# Designing a minibinder against Protein yippee-like

The target is Protein yippee-like from Pentapetalae, possibly a single domain of it.

Target sequence: MHSVAVCFTAIFGSSFGGCRNQVSLHDDIIAKTFQGRYGRGFLFSHAMNIVVGPKEDRHLMTGLHTVADVYCGDCHEVLGWKYERAYEASQKYKEGKFILEKSKIVMENW

Starting binder sequence: QPPLSKEARRNKAKLNRVIKRIEEYIELAGVVANMVKIAREEKHLNKLYDIVMAFIEGKISEDEAFDKLEELYKKIMQ

Backbone model:
């Protein structure tokens, strides 16, 4: 099974149903219920075909982190963020990982 | 900030114990642990405990727990 996560964002009234840029692999999911900006997301070990934005500190519900928003390389919508640094010892396992919002992606077979 | 009341300190201790019971829900446990650290008001600690116990008892789902915790977090941070 070789499912991929694809960017699935509406673009200015598009009739094509979204971007479909391939941004991660199903096999790279570490956890399925993580808190993102607008709801739940998947924690991924790797992401591809994305642009990592500037680093910034945020007070997340799990504590202080340095994160960088992650944008689709094709449609430029924000998909989630990369965890650059966690200041709580219990949260350091997130460093270098990506949360991608469930509302911004779908899983497809290819 | 004023010192926590005895009841608030007892509630933090209860929450710290129940956090261990939900450690397998790694993001949820992290949210609860941080909120225990930052909450200053007894009413917020009481609400936090109620949400966690409702989850442990199966009365609400993991997603429902996150939604309720997010509402409480906003009140704590205002």
């Amino acid at each position: 099974m070789h499912s991929v996560a694809v960017c699935f964002t509406a673009i200015f009234g598009s009739s094509f149903g979204g971007c479909r840029n391939q941004v991660s692999l199903h096999d790279d999911i570490i956890a399925k219920t993580f808190q993102g900006r607008y709801g739940r997301g998947f924690l991924f070990s790797h992401a591809m075909n994305i642009v990592v934005g500037p680093k910034e500190d945020r007070h997340l519900m799990t504590g202080l982190h340095t994160v960088a928003d992650v944008y689709c390389g094709d449609c430029h919508e924000v998909l989630g963020w990369k965890y650059e640094r966690a200041y709580e010892a219990s949260q350091k396992y997130k460093e270098g990982k990506f949360i991608l919002e469930k509302s911004k992606i779908v899983m497809e077979n290819w | 900030q004023p010192p926590l009341s005895k009841e608030a300190r007892r509630n933090k201790a209860k929450l710290n114990r129940v956090i261990k019971r939900i450690e397998e829900y790694i993001e949820l446990a992290g949210v609860v642990a941080n909120m225990v650290k930052i909450a200053r008001e007894e009413k917020h600690l009481n609400k936090l405990y109620d949400i966690v116990m409702a989850f442990i008892e199966g009365k609400i789902s993991e997603d429902e727990a996150f939604d309720k915790l997010e509402e409480l977090y906003k009140k704590i941070m205002q």

Every structure here is predicted, and every change in binding is a computational model's judgment rather than a measurement.

## Trial 1: D63E/F66Q

Binder D63 forms a salt bridge with target R40, while binder F66 rests against target T33, Q35 and R40. Is D63E/F66Q likely to harm binding?

Yes, it is predicted to be harmful, and the starting design remains the incumbent, our best so far. The variant cannot be placed reliably. Losing the aromatic ring may be costly, though the mutations are not separated here.

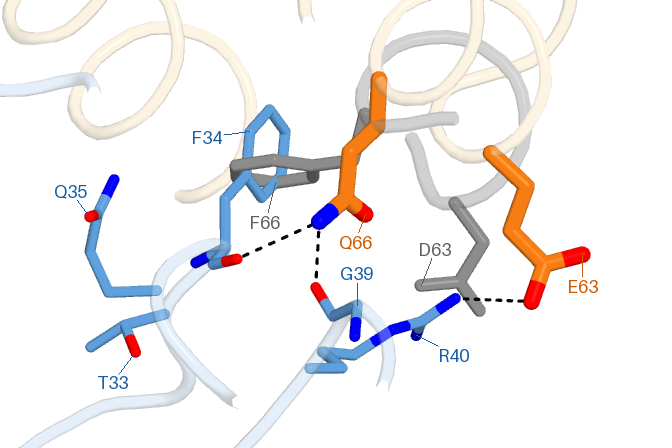
D63E/F66Q near target T33, Q35 and R40, with old side chains gray, new ones orange and target residues blue. Each close-up shows one of several predicted models, with close polar atoms joined by dashes; only those that persist from model to model count as bonds in the text.

## Trial 2: V31A/E70D/Y73F

Binder V31, E70 and Y73 surround target M61, and Y73 also hydrogen-bonds to the target backbone at H59 and L60. What should we expect from V31A/E70D/Y73F?

Diminished binding is predicted, with no dependable bound structure. Each side chain shrinks, which may loosen the enclosure around the methionine.

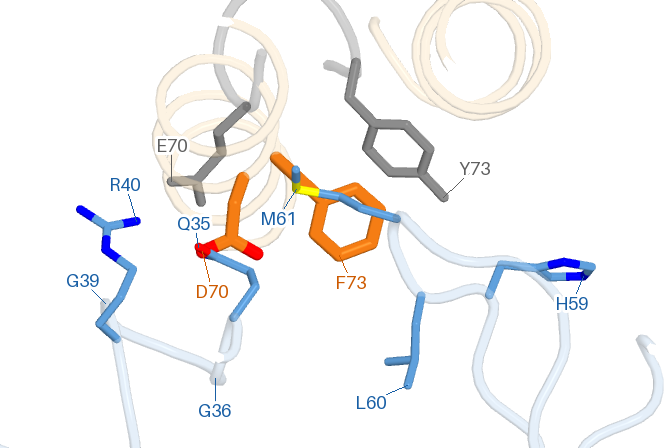
E70D/Y73F, overlaid on the incumbent's pose, near target H59, L60 and M61.

## Trial 3: E27L/K37E/E62N

Binder E27 touches target F34, hydrogen-bonds to the backbone of target Q35 and pairs with target K94. Binder K37 pairs with target E88, and binder E62 touches target T33. Would E27L/K37E/E62N bind any differently from the incumbent?

Yes, more weakly, by prediction. Its placement is uncertain, but removing one charge and reversing another plausibly sacrifices the salt bridges.

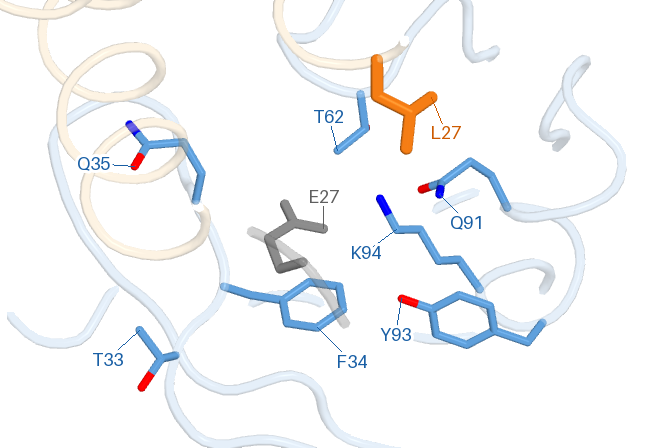
E27L, overlaid on the incumbent's pose, near target F34, Q35 and K94.

## Trial 4: K75E

K75, in binder helix 4, has no lasting contact with the target. If K75E were the only difference, would binding stay the same?

No, it is predicted to increase, and K75E carries forward. The glutamate makes no lasting contact either, so contacts do not explain the gain.

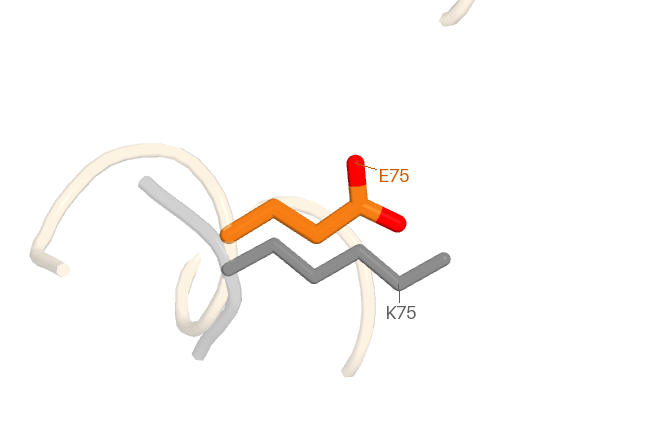
K75E, with no target residue close enough to draw.

## Trial 5: E7T/M35L

Neither E7 in binder helix 1 nor M35 in helix 2 consistently touches the target. Is E7T/M35L likely to be harmful?

No, it is predicted to be highly beneficial, and both mutations join K75E in the incumbent. Neither new residue engages the target consistently. An effect on the binder's own fold is conceivable, but we cannot credit either mutation alone.

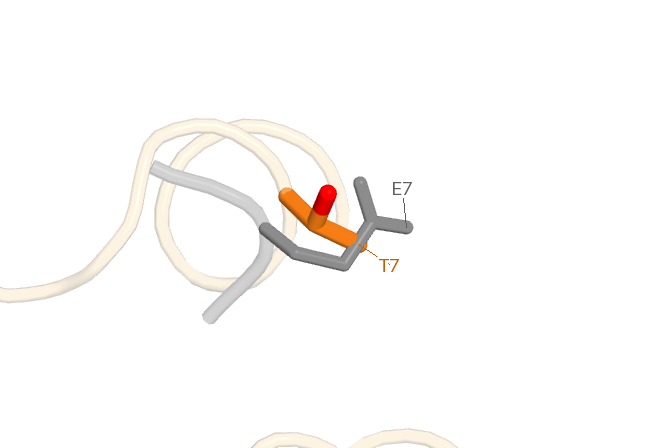
E7T, with no target residue near enough to show.

## Trial 6: N34S/E62D

Binder N34 lies against target M61 and T62 and hydrogen-bonds to the M61 backbone. Binder E62 leans on target T33. What is the expected outcome of N34S/E62D?

Predicted binding falls sharply. Serine keeps the backbone bond but loses the packing, while aspartate trades packing on T33 for a hydrogen bond. Perhaps these shorter side chains leave too loose a fit.

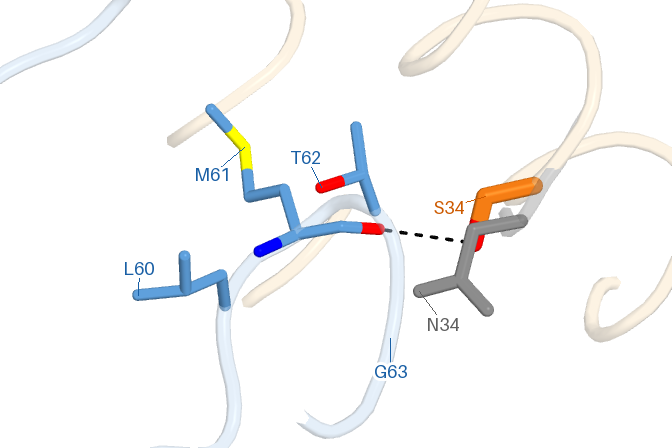
N34S beside target M61 and T62.

## Trial 7: E27R/E62L

Binder E27 meets target F34, Q35 and K94, and binder E62 meets target T33. Would E27R/E62L change how the binder holds on?

Yes, modelled binding is far weaker, and no trustworthy arrangement emerges. Arginine would bring positive charge toward K94, plausibly turning attraction into repulsion, although E62L may contribute.

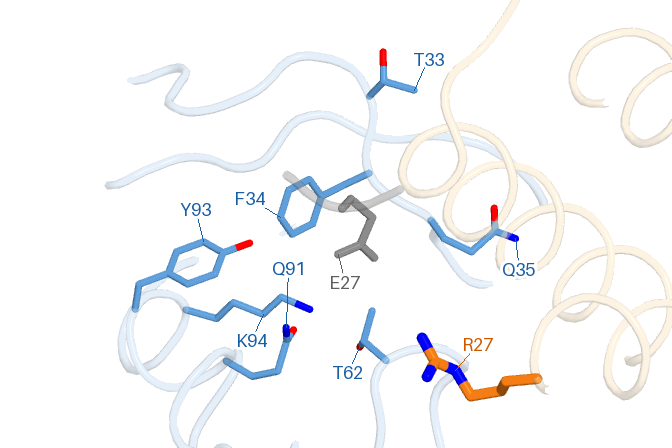
E27R, overlaid on the incumbent's pose, near target F34, Q35 and K94.

## Trial 8: D63V/E70D

Binder D63 pairs with target R40, and binder E70 lies against target M61. With only D63V/E70D changed, would binding remain the same?

No, it is predicted to decrease greatly. The new aspartate still touches M61, but valine meets R40 without a salt bridge. Binder F66 and D67 also lose hold of R40, and binder E27 loses its bond to target Q35. The charge at position 63 may help position the arginine for its other partners.

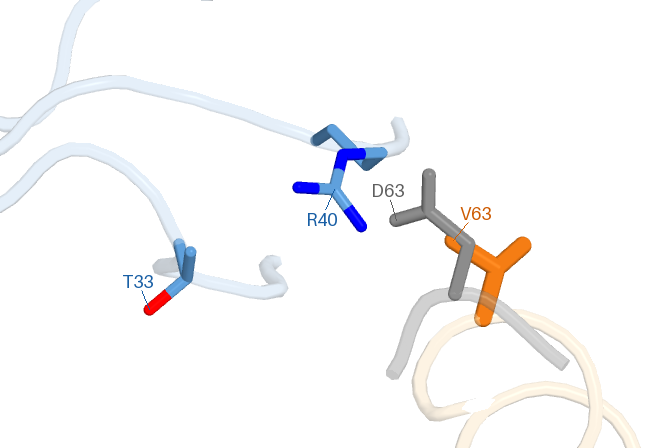
D63V beside target T33 and R40.

## Trial 9: E27T

From binder helix 2, E27 reaches target F34, the Q35 backbone and K94. Is E27T alone likely to hurt?

Yes, the predicted harm is large, and the binder's position becomes uncertain. Short, uncharged threonine probably cannot reproduce glutamate's reach or its attraction to lysine.

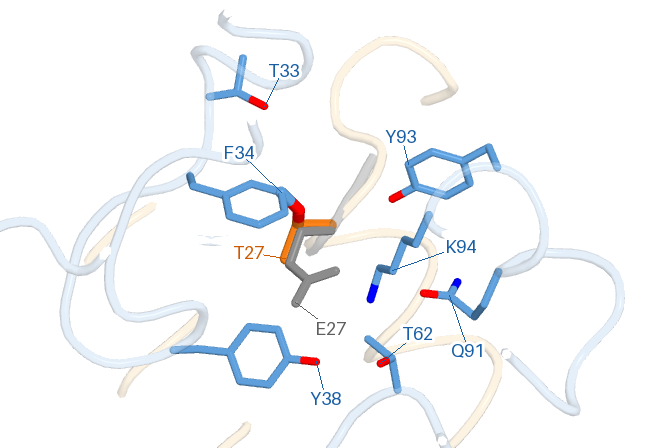
E27T near target T33, F34 and K94.

## Trial 10: V31F/L69M/E70R

Binder V31 and E70 press against target M61, which binder L69 only grazes. What outcome should V31F/L69M/E70R have?

Much poorer binding is predicted, without a reliable complex to inspect. Phenylalanine and arginine may crowd the space that M61 occupies.

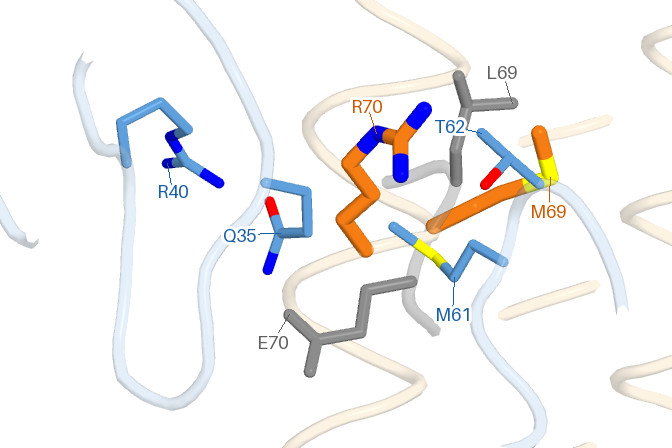
L69M/E70R, overlaid on the incumbent's pose, near target Q35, R40 and M61.

## Trial 11: E27N

Binder E27 combines a salt bridge to target K94 with contacts to target F34 and Q35. Would E27N bind differently from the incumbent?

Yes, far more weakly in the prediction. Asparagine still touches F34, but bonds to the backbone of target T33 instead of Q35 and makes no salt bridge. Binder F66 also loses contact with Q35. Polarity alone seems a poor substitute for length and negative charge.

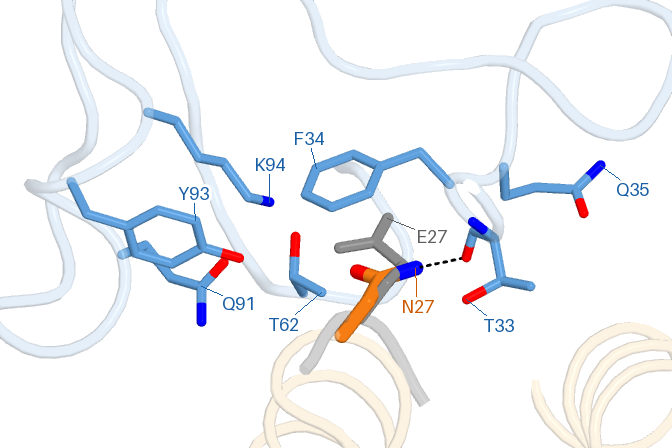
E27N near target T33, F34, Q35 and K94.

## Trial 12: E27H/F66Q/L69H

Binder E27 engages target F34, Q35 and K94, binder F66 covers target T33, Q35 and R40, and binder L69 brushes target M61. If E27H/F66Q/L69H were the only difference, would binding hold steady?

No, a steep drop is predicted, with no convincing placement. Losing the acid while making hydrophobic positions polar probably weakens the grip of both helices.

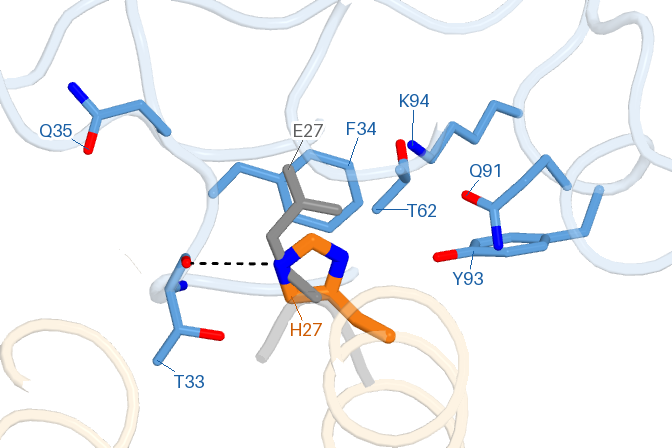
E27H near target F34, Q35 and K94.

## Trial 13: D63E/Y73V

Binder D63 pairs with target R40. In this incumbent, binder Y73 simply rests on target M61. Is D63E/Y73V likely to damage binding?

Yes, severely, according to the model. Yet glutamate keeps the salt bridge and valine still touches M61, so the contacts offer no clear explanation. Valine's smaller surface is one possibility.

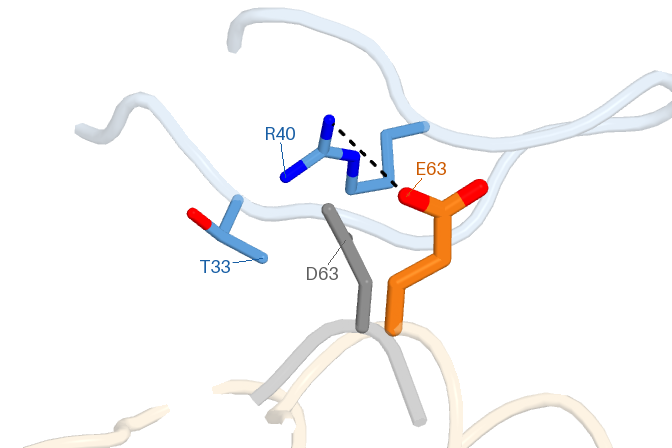
D63E beside target T33 and R40.

## Trial 14: E27L/F66M/Y73A

Together, binder E27 and F66 contact target T33, F34, Q35, R40 and K94, while binder Y73 meets target M61. What do we expect of E27L/F66M/Y73A?

Greatly diminished binding is predicted, and the bound geometry is unresolved. Removing the acid along with both rings probably costs charge pairing and packing together.

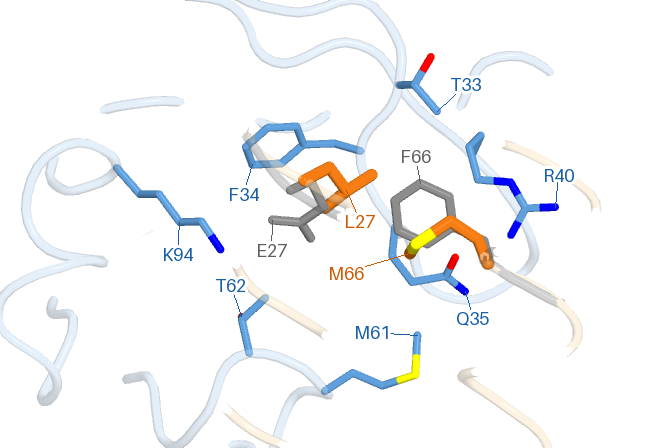
E27L/F66M, overlaid on the incumbent's pose, near target F34, Q35, R40 and K94.

## Trial 15: E62G

E62, in binder helix 4, lies against target T33. Would E62G make any difference to binding?

Yes, computed binding is far weaker, and the binder cannot be positioned with confidence. Glycine offers no side chain to T33, and its flexibility may also unsettle the helix.

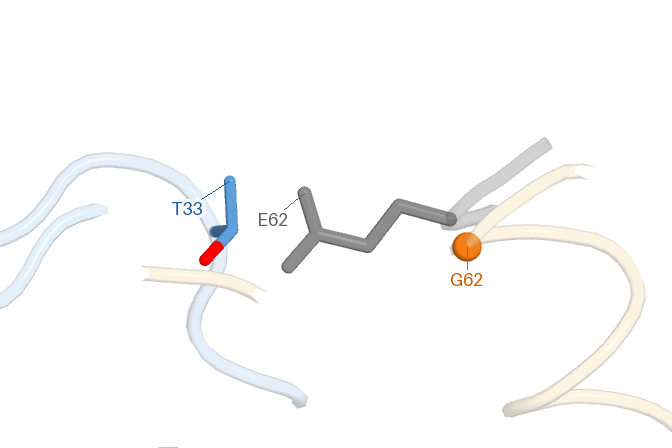
E62G beside target T33.

## Trial 16: I26Q/V36T/E70V

Binder I26 touches target Y93, binder E70 touches target M61, and binder V36 has no persistent target partner. With only I26Q/V36T/E70V changed, would binding stay the same?

No, it is predicted to increase, and all three mutations enter the incumbent. Glutamine still meets Y93, valine meets M61, and threonine remains without a partner. Nonpolar valine may suit methionine better than an acid does, but no trial isolates it.

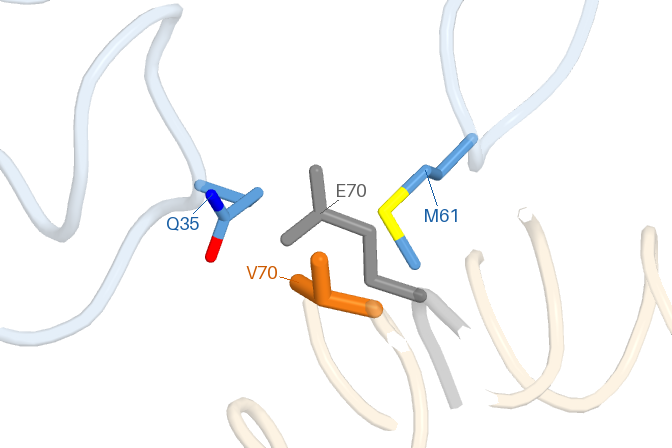
E70V beside target Q35 and M61.

## Trial 17: Q26H

Binder Q26 now rests against target Y93. Is Q26H likely to be harmful?

Yes, a large loss is predicted. Histidine still touches Y93, and the binder gains contacts: E27 with target T62, F66 with target F34, and a hydrogen bond from E62 to target T33. However, E27 loses its bond to the backbone of target Q35, which may outweigh those additions.

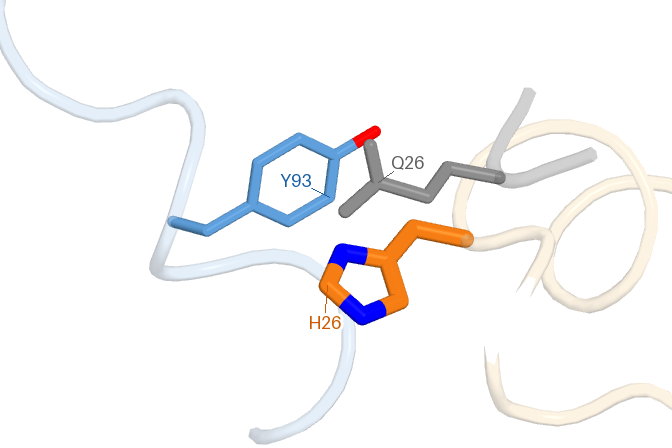
Q26H beside target Y93.

## Trial 18: F66Q

The ring of binder F66 lies across target T33, Q35 and R40. What is the expected outcome of F66Q alone?

Predicted binding is much reduced. Glutamine only grazes T33 and R40, and binder E27 loses its bond to the Q35 backbone. Binder E62 gains a hydrogen bond to T33 and binder V70 reaches Q35, but these apparently cannot replace the ring's broad surface.

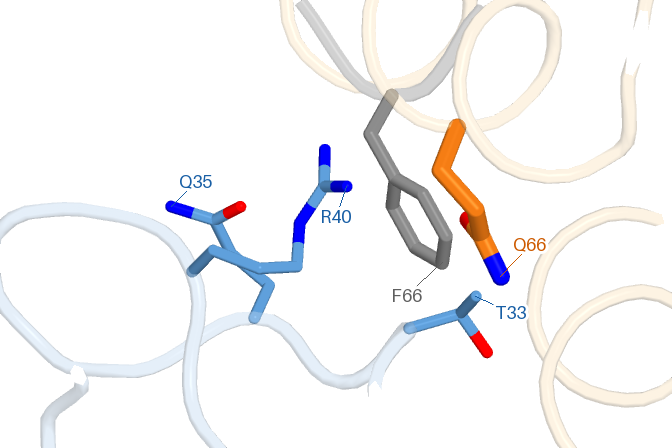
F66Q beside target T33, Q35 and R40.

## What this target wants from a binder

The best design comes from trial 16, carries E7T/I26Q/M35L/V36T/E70V/K75E, and is predicted to bind far better than the start, with a confidently modelled interface.

Final binder sequence: QPPLSKTARRNKAKLNRVIKRIEEYQELAGVVANLTKIAREEKHLNKLYDIVMAFIEGKISEDEAFDKLVELYKEIMQ

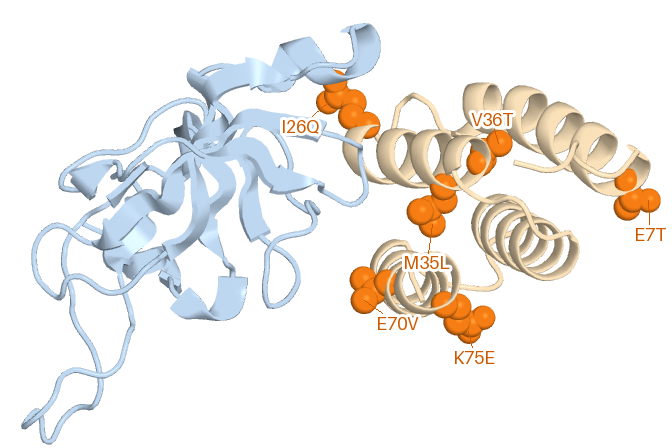
The final complex, with the target pale blue, the binder pale orange and side chains that differ from the start as orange spheres.

The predictions favor a long acid at binder position 27, reaching target K94 and the Q35 backbone, and an aromatic ring at 66, covering target T33, Q35 and R40. They also prefer glutamate to glycine at 62, against target T33, and glutamine to histidine at 26, against target Y93. Single mutations support each of these preferences.

Less directly, combined mutations favor surrounding target M61 with binder V31, N34, V70 and Y73, which supply close packing and a backbone hydrogen bond. The favored design also keeps binder D63 and D67 opposite target R40, and binder K37 opposite target E88. K75E and E7T/M35L improve predicted binding without steady target contact.

The predictions argue against removing the interface's salt bridges, stripping its aromatic rings, or crowding target M61. Extra contacts are no assurance of better predicted binding when binder E27 loses its hold on the target's backbone.